Interviewer: The target is a DUF2293 domain-containing protein from Hyphomicrobiales: MTTHKQRAIAKALTALLPAAPFADAEEIRRAATAPHMKHLPPTIALWLATIAYIRHTYTDYDSLRDEGYDKDSARHFTCDAINEKLAEWNATRYLDPNEREE

The starting binder is an antibody Fv: VH: QVQLVQSGAEVKKPGASVKVSCKASGYTSNVPAIHWVRQAPGQGLEWMGRILIIIGKTKYAPRLQDRVTMTRDTSTSTVYMELSSLRSEDTAVYYCARGTPRRLFDIAYWGQGTTVTVSS VL: DVVMTQSPLSLPVTLGQPASISCKSSQSLQKKPNIHMLNWFQQRPGQSPRRLIYEASNRDSGVPDRFSGSGSGTDFTLKISRVEAEDVGVYYCMQSTQVPFTFGQGTRLEIK

Computed backbone of the complex, before any changes:
Amino acid sequence: MTTHKQRAIAKALTALLPAAPFADAEEIRRAATAPHMKHLPPTIALWLATIAYIRHTYTDYDSLRDEGYDKDSARHFTCDAINEKLAEWNATRYLDPNEREE
Amino acid sequence: QVQLVQSGAEVKKPGASVKVSCKASGYTSNVPAIHWVRQAPGQGLEWMGRILIIIGKTKYAPRLQDRVTMTRDTSTSTVYMELSSLRSEDTAVYYCARGTPRRLFDIAYWGQGTTVTVSS
Amino acid sequence: DVVMTQSPLSLPVTLGQPASISCKSSQSLQKKPNIHMLNWFQQRPGQSPRRLIYEASNRDSGVPDRFSGSGSGTDFTLKISRVEAEDVGVYYCMQSTQVPFTFGQGTRLEIK
Repeated sequence: MTTHKQRAIAKALTALLPAAPFADAEEIRRAATAPHMKHLPPTIALWLATIAYIRHTYTDYDSLRDEGYDKDSARHFTCDAINEKLAEWNATRYLDPNEREE
Repeated sequence: QVQLVQSGAEVKKPGASVKVSCKASGYTSNVPAIHWVRQAPGQGLEWMGRILIIIGKTKYAPRLQDRVTMTRDTSTSTVYMELSSLRSEDTAVYYCARGTPRRLFDIAYWGQGTTVTVSS
Repeated sequence: DVVMTQSPLSLPVTLGQPASISCKSSQSLQKKPNIHMLNWFQQRPGQSPRRLIYEASNRDSGVPDRFSGSGSGTDFTLKISRVEAEDVGVYYCMQSTQVPFTFGQGTRLEIK
């Protein structure tokens, strides 16, 4: 990841999640700068990292999967919880509950 | 609260079974888990078990697992709790309860309760 | 099973005075570093339980700010800063880290 791209991700993070606690923001920044994200535009890499982080850290997604729910069901039941966390952080983007994720 | 509505009071004899219903309505129909908790007169709260509405998977309190059965009807968003081989000690108010989007498997909102009286 | 122990079991309080209820668990209720799966419920006479506090310290919507929760690990406290007549009832803690979910014995709050 180039220094320019790392700076772009950091700037986009501040714009997307202005009230995220430092520890959460740092984990999201690290995930968005990971090597497997290298081919993505910064705003896309940041968004995917943000949603994945919130889903696994602040929702029951993993518990639903462990109980036997498929990915679509687990995403359906946790969408509101992700959006609640995003709202708590004053996010500028939210999940659409009616759209399929990638 | 208003979104979990339970069936009416029951009077049973020892050895019988009772089946209590709990209907989730409004926006609560998106809840994956319903719990059952009972309270004997003048006593505390006892968790009985829970059912996952979509997949039908259950977990029961070990003390009750031989006598309790929980089922659901997804088409009506209704769950049922059946307790068999009733004893006088099973006289209690039976509550259904559910979580929130933040904690889907926890207990936050309670039904109005169903009184079950077991007497000779 | 996780044993939940409340004290006191009976709590007579003068109107307008603070009240404090302790709840101790036989095992840690920590799910994540800053998340403890400890709930507090209020049951007024003749009513269903009502959740007051979730995750040890978060007040539910519509719960007066005179109610607060604190604690971590195995030791938790519910405080009422100034007791009002409507606070009469039984208070329960409950752990939700593992099944079976277990409750404390209850604390009966009364105005003396």

Where do they meet?

Designer: On a mostly helical surface where the target's acidic D60 and E67 accompany hydrophobic L64, Y69 and F77. Every structure and effect here is computed, not measured. Binder residues are labelled heavy or light and numbered sequentially along each chain; unlabelled residues are the target's.

Interviewer: The opening round is heavy K59R/F105W. The lysine pairs with E67; the phenylalanine rests against D60, S63, L64 and E67. Would this variant bind weaker or stronger?

Designer: Weaker, by prediction. Tryptophan keeps the packing and hydrogen-bonds to S63, but arginine drops the E67 salt bridge, possibly outweighing that gain.

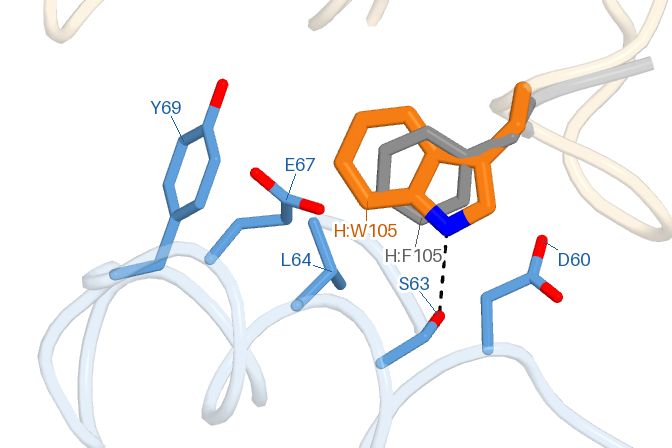
Heavy F105W beside D60, S63, L64 and E67, with the old side chain gray, the new orange and target residues blue. Here and below, any dashes link polar atoms that lie close in one sampled model; the text counts only contacts that most of the models share.

Interviewer: Heavy P101A/F105E replaces that phenylalanine and a proline touching D80. How does affinity change?

Designer: Predicted affinity falls sharply, with no reliable binding arrangement. Glutamate near D60 and E67 may be repelled.

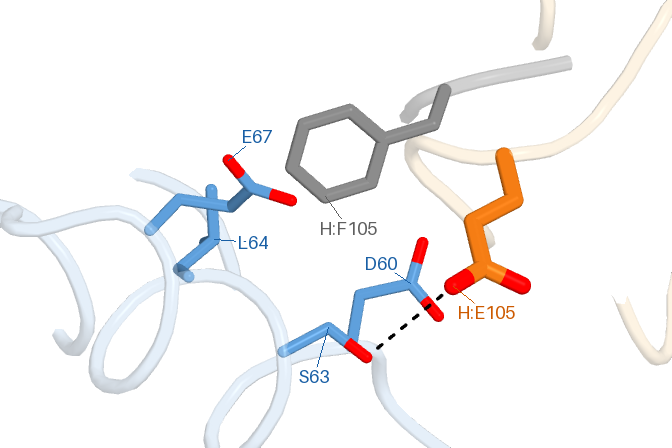
Heavy F105E with D60, S63, L64 and E67.

Interviewer: In heavy R50Y/R103N/L104R, the original arginines pair with E67 and D60 respectively; the leucine contacts D60, L64 and F77. Is binding favoured or disfavoured?

Designer: Strongly disfavoured in the prediction, which cannot place the antibody convincingly. Removing charge pairs while putting charge against a hydrophobic patch is plausibly costly.

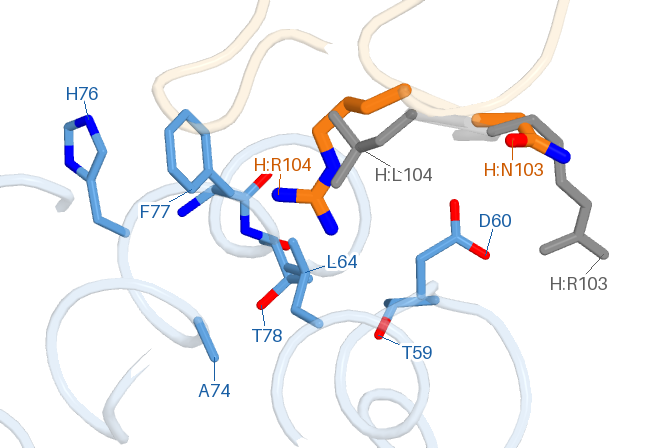
Heavy R103N/L104R overlaid on the earlier pose, near D60, L64 and F77.

Interviewer: Heavy R102Y/F105Y replaces an arginine near like-charged K85 and the phenylalanine against L64. Improvement or liability?

Designer: A large predicted liability. The docking becomes uncertain, so contacts cannot explain why.

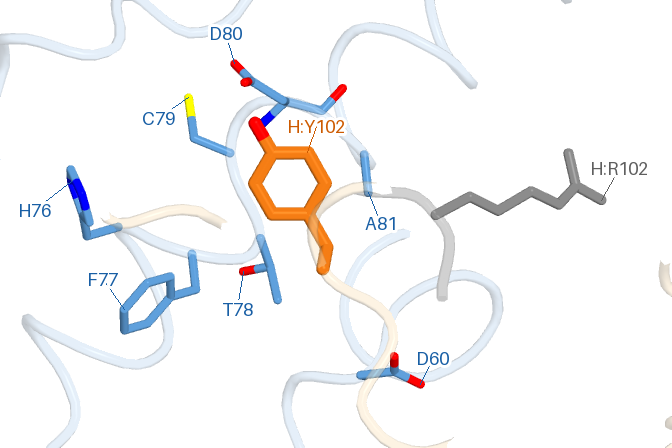
Heavy R102Y overlaid on the earlier pose, near F77, D80 and A81.

Interviewer: Heavy L52V/K59Q changes a leucine against E67 and Y69, and the lysine paired with E67. Is recognition compromised?

Designer: Yes, severely, the prediction suggests, leaving no dependable pose. Shorter reach and lost charge may loosen the hold around E67.

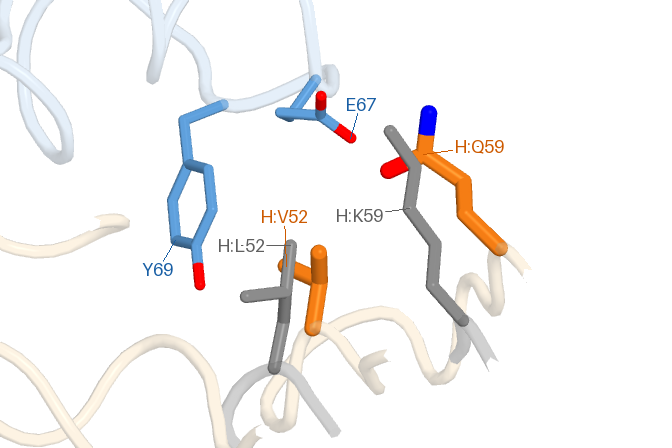
Heavy L52V/K59Q with E67 and Y69.

Interviewer: Heavy P101V with light N34Y/H36Y changes the proline on D80 and light residues lacking stable contacts. Weaker or stronger than the baseline?

Designer: Weaker, as modelled. Valine still meets D80 and neither tyrosine finds a lasting partner, so the cause is unclear.

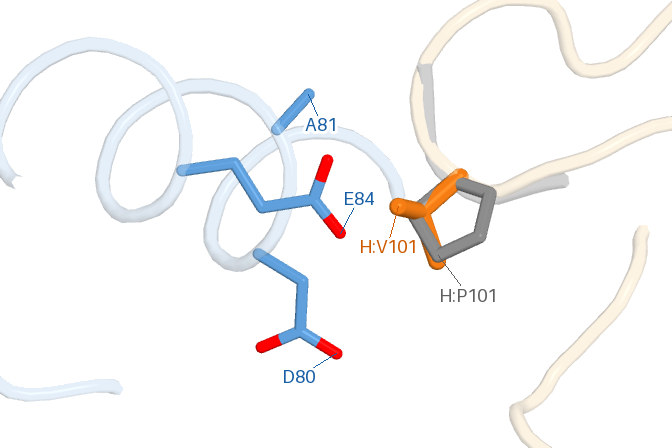
Heavy P101V with D80, A81 and E84.

Interviewer: Heavy P101V/F105L with light K32H changes the proline on D80, the phenylalanine against L64 and a lysine touching T57. What happens to affinity?

Designer: It is predicted to rise, making this the baseline. Valine covers D80, A81 and E84; leucine keeps L64 and hydrogen-bonds through its backbone to D60; histidine bonds to H56's backbone. Heavy R102 also gains E84, and heavy R103 gains T57 and Y58, though some packing elsewhere goes. The smaller leucine may let the loop settle better, but no substitution is isolated.

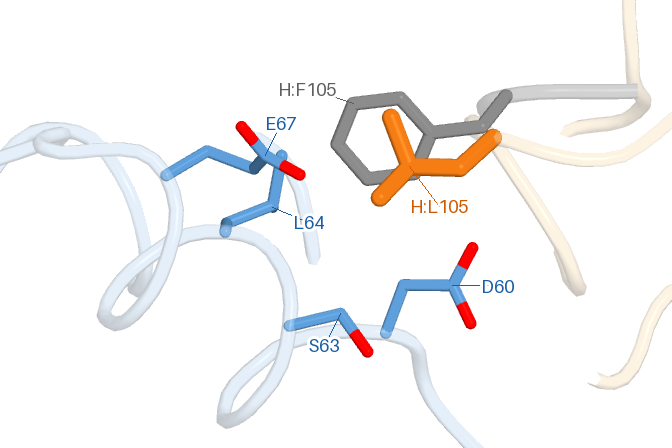
Heavy F105L with D60, S63, L64 and E67.

Interviewer: Heavy L105R/D106F replaces that new leucine and an aspartate grazing D60. Does it favour binding?

Designer: It heavily disfavours predicted binding, and no trustworthy pose emerges. Despite nearby acids, arginine may fit poorly against L64, or phenylalanine may disturb the loop.

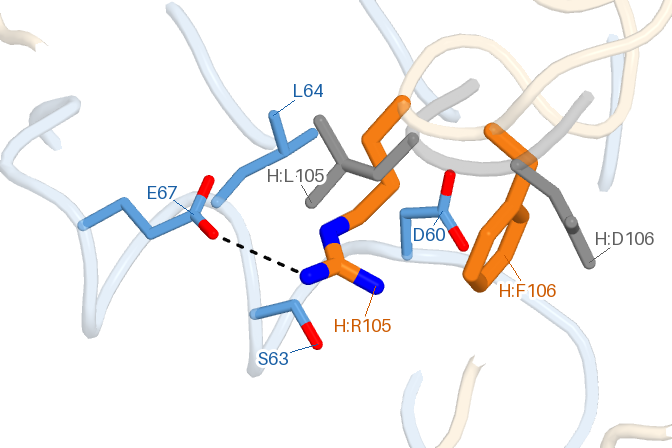
Heavy L105R/D106F with D60, S63, L64 and E67.

Interviewer: Heavy K57Y/R102N removes a lysine paired with E67 and an arginine paired with E84 and E88. Help or liability?

Designer: A major liability, as computed. Tyrosine only brushes E67 and G68, while asparagine hydrogen-bonds to E84. Neutral groups seem poor replacements for these salt bridges.

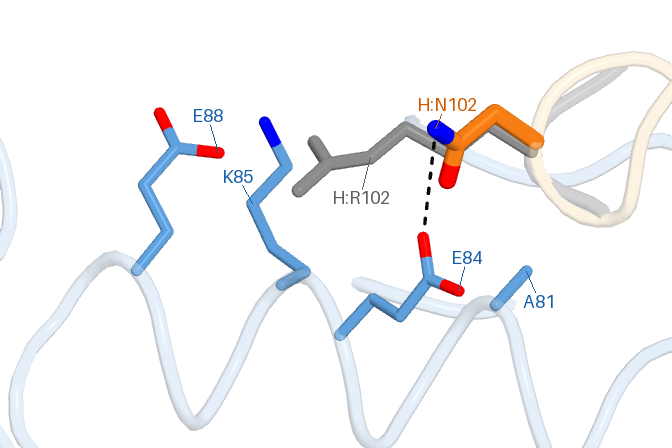
Heavy R102N with A81, E84, K85 and E88.

Interviewer: Heavy R102T with light N34G changes that same arginine and an asparagine skimming A23, D24 and Y53. Does recognition suffer?

Designer: Yes, predicted recognition declines. Threonine touches A81, glycine holds nothing steadily, and heavy V101 loses A81 and E84. Giving up the arginine's charge pairing probably contributes.

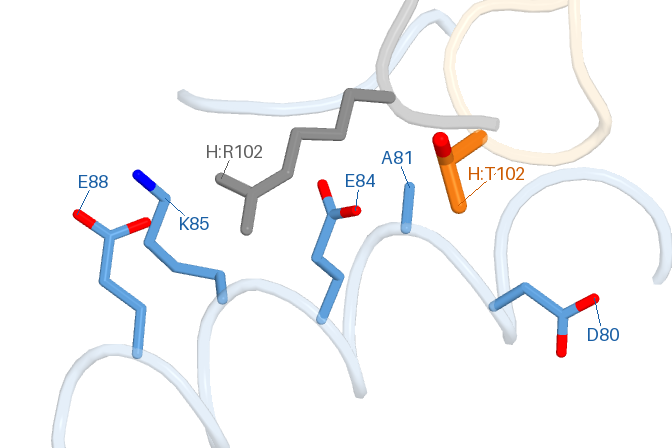
Heavy R102T with D80, A81, E84 and E88.

Interviewer: Heavy I55L with light H32S replaces an isoleucine on Y69 and the histidine contacting H56 and T57. Stronger or weaker?

Designer: Weaker is the expectation. Leucine keeps Y69 and adds G68, but serine loses the H56 bond and scarcely reaches T57, suggesting it is too short. Heavy-chain contacts with E84 also slip.

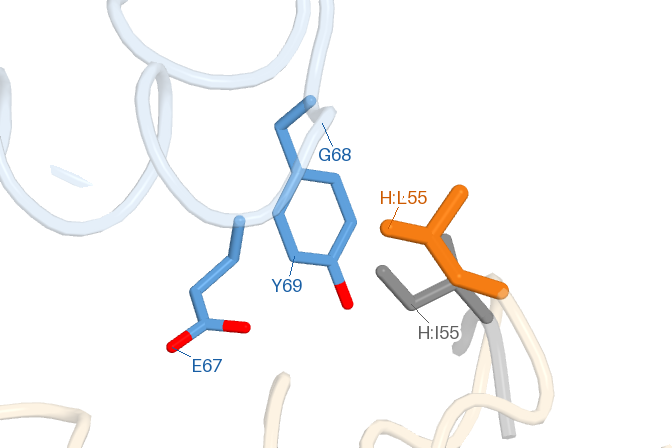
Heavy I55L with E67, G68 and Y69.

Interviewer: Heavy K59H/R102D alters a lysine paired with E67 and the arginine bridging E84 and E88. How does affinity respond?

Designer: Computed affinity drops. Histidine hydrogen-bonds to E67, but aspartate makes only glancing contacts elsewhere, plausibly repelled by the glutamates.

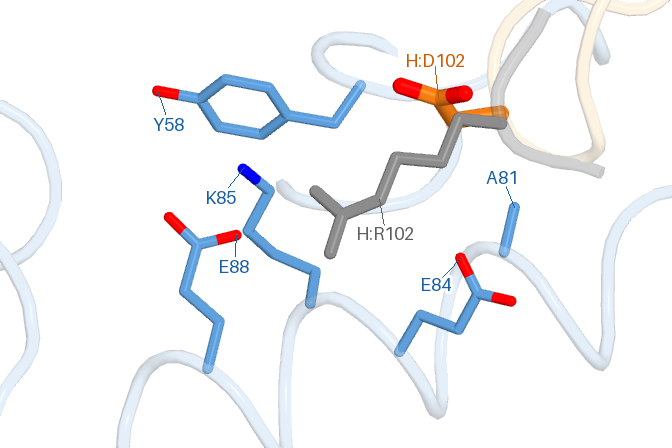
Heavy R102D with Y58, A81, E84 and E88.

Interviewer: In heavy I54L/R103L, the outgoing isoleucine touches Y69 and F77. The arginine pairs with D60, lies against Y58 and bonds to the T57 and T59 backbone. Favourable or unfavourable?

Designer: Unfavourable, by prediction. Heavy L54 keeps its packing and adds a backbone bond to Y69, but heavy L103 merely grazes D60. Leucine cannot reproduce arginine's polar network, the likely cost.

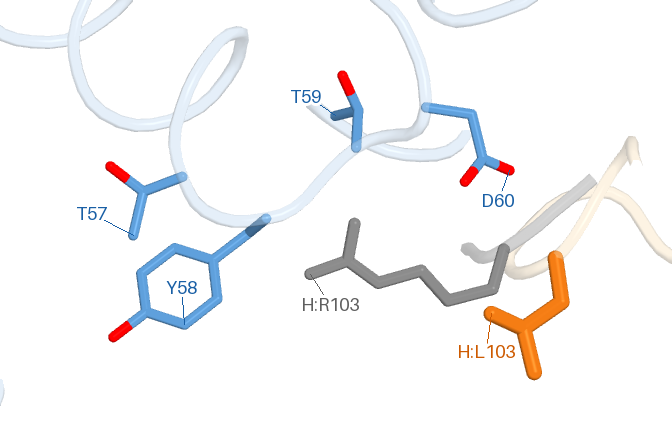
Heavy R103L with T57, Y58, T59 and D60.

Interviewer: Heavy R50K/R102G with light N34M changes an arginine at E67, another at E84 and E88, and the asparagine near D24. Benefit or liability?

Designer: A large modelled liability. Lysine retains E67, though heavy K57 loses its bridge there, and methionine finds no stable partner. Glycine surrenders the E84 and E88 pairing and may slacken the loop.

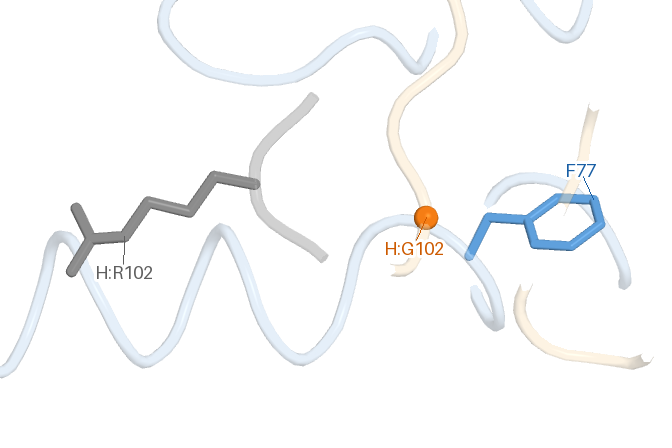
Heavy R102G near F77, with the old binder overlaid on the new pose.

Interviewer: Heavy P32L with light N34R replaces a proline against L64 and F77, and the asparagine skimming A23, D24 and Y53. Is recognition compromised?

Designer: No, predicted recognition improves, and this becomes the baseline. Leucine keeps the proline's partners. Arginine rests on A23, forms salt bridges with D24 and E27, and hydrogen-bonds to Y53. Its reach and charge appear to suit this acidic patch, although leucine may contribute too.

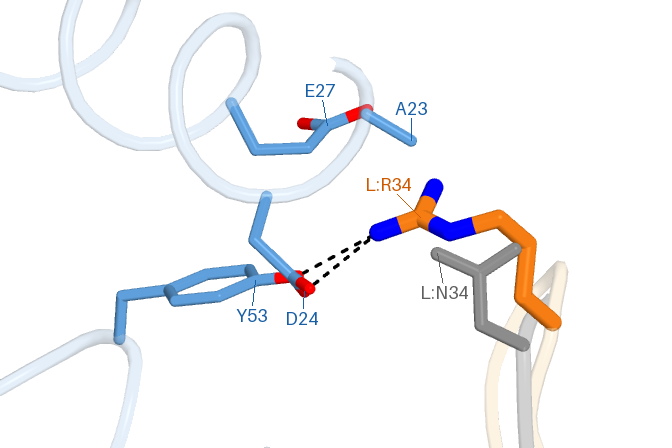
Light N34R with A23, D24, E27 and Y53.

Interviewer: Heavy T100S with light I35V trims a threonine without lasting contacts and an isoleucine on T57 and Y58. Weaker or stronger?

Designer: Stronger, as computed, so both carry forward. Serine remains unengaged and valine keeps Y58. Light K31 gains a D60 salt bridge and light H32 packs against H56, while light R34 loses its Y53 bond. Smaller side chains may let neighbours settle closer.

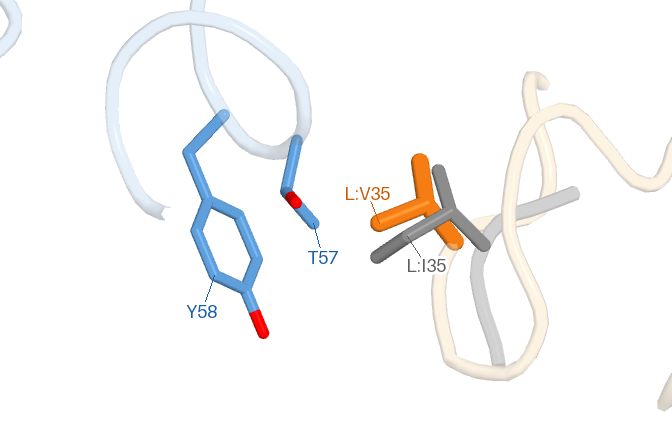
Light I35V with T57 and Y58.

Interviewer: Heavy L52Y/R102K/R103F changes the leucine on E67, the arginine at E84 and E88, and the arginine spanning T57 through D60. How does affinity change?

Designer: It falls steeply in the prediction. Tyrosine still touches E67, and lysine bridges to E88 but no longer E84. Phenylalanine preserves packing without the hydrogen bonds or D60 salt bridge, suggesting that bulk alone is insufficient.

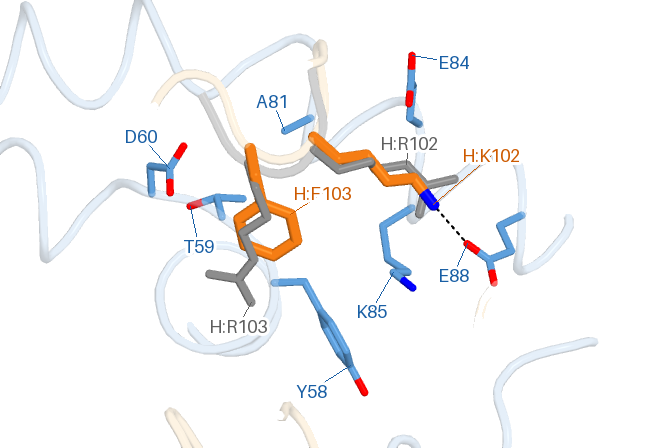
Heavy R102K/R103F with Y58, D60, E84 and E88.

Interviewer: Which design comes out best?

Designer: Heavy P32L/T100S/P101V/F105L with light K32H/N34R/I35V, confidently modelled and predicted to bind far better than the start: VH: QVQLVQSGAEVKKPGASVKVSCKASGYTSNVLAIHWVRQAPGQGLEWMGRILIIIGKTKYAPRLQDRVTMTRDTSTSTVYMELSSLRSEDTAVYYCARGSVRRLLDIAYWGQGTTVTVSS VL: DVVMTQSPLSLPVTLGQPASISCKSSQSLQKHPRVHMLNWFQQRPGQSPRRLIYEASNRDSGVPDRFSGSGSGTDFTLKISRVEAEDVGVYYCMQSTQVPFTFGQGTRLEIK

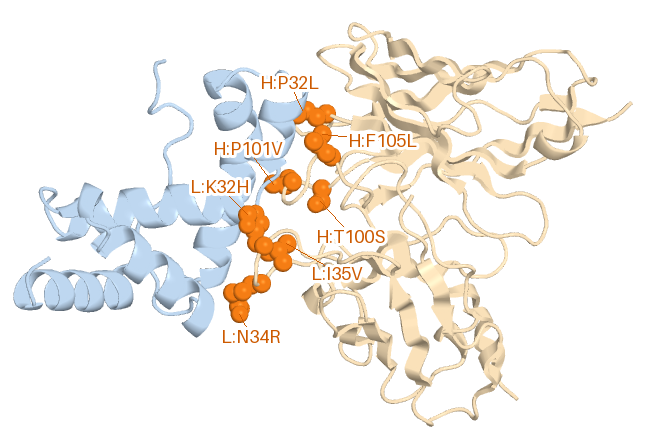
The final complex, target pale blue and binder pale orange, with substituted side chains as orange spheres.

Interviewer: What does this target want from a binder?

Designer: The predictions favour positive side chains facing its acids: heavy R50, K57 and K59 at E67; heavy R103 and light K31 at D60; heavy R102 at E84 and E88; and light R34 at D24. Heavy R103 and light H32 also hydrogen-bond to the target's backbone.

Between those anchors, they favour aliphatic packing: heavy L32, I54, L104 and L105 over the L64 and F77 patch, heavy I55 on Y69, heavy V101 around A81, and light V35 on Y58.

They argue against charged residues or enlarged aromatics at heavy 105, replacing heavy R102 or R103, and stripping positive charge from around E67. Because substitutions arrive in groups, each preference remains an inference.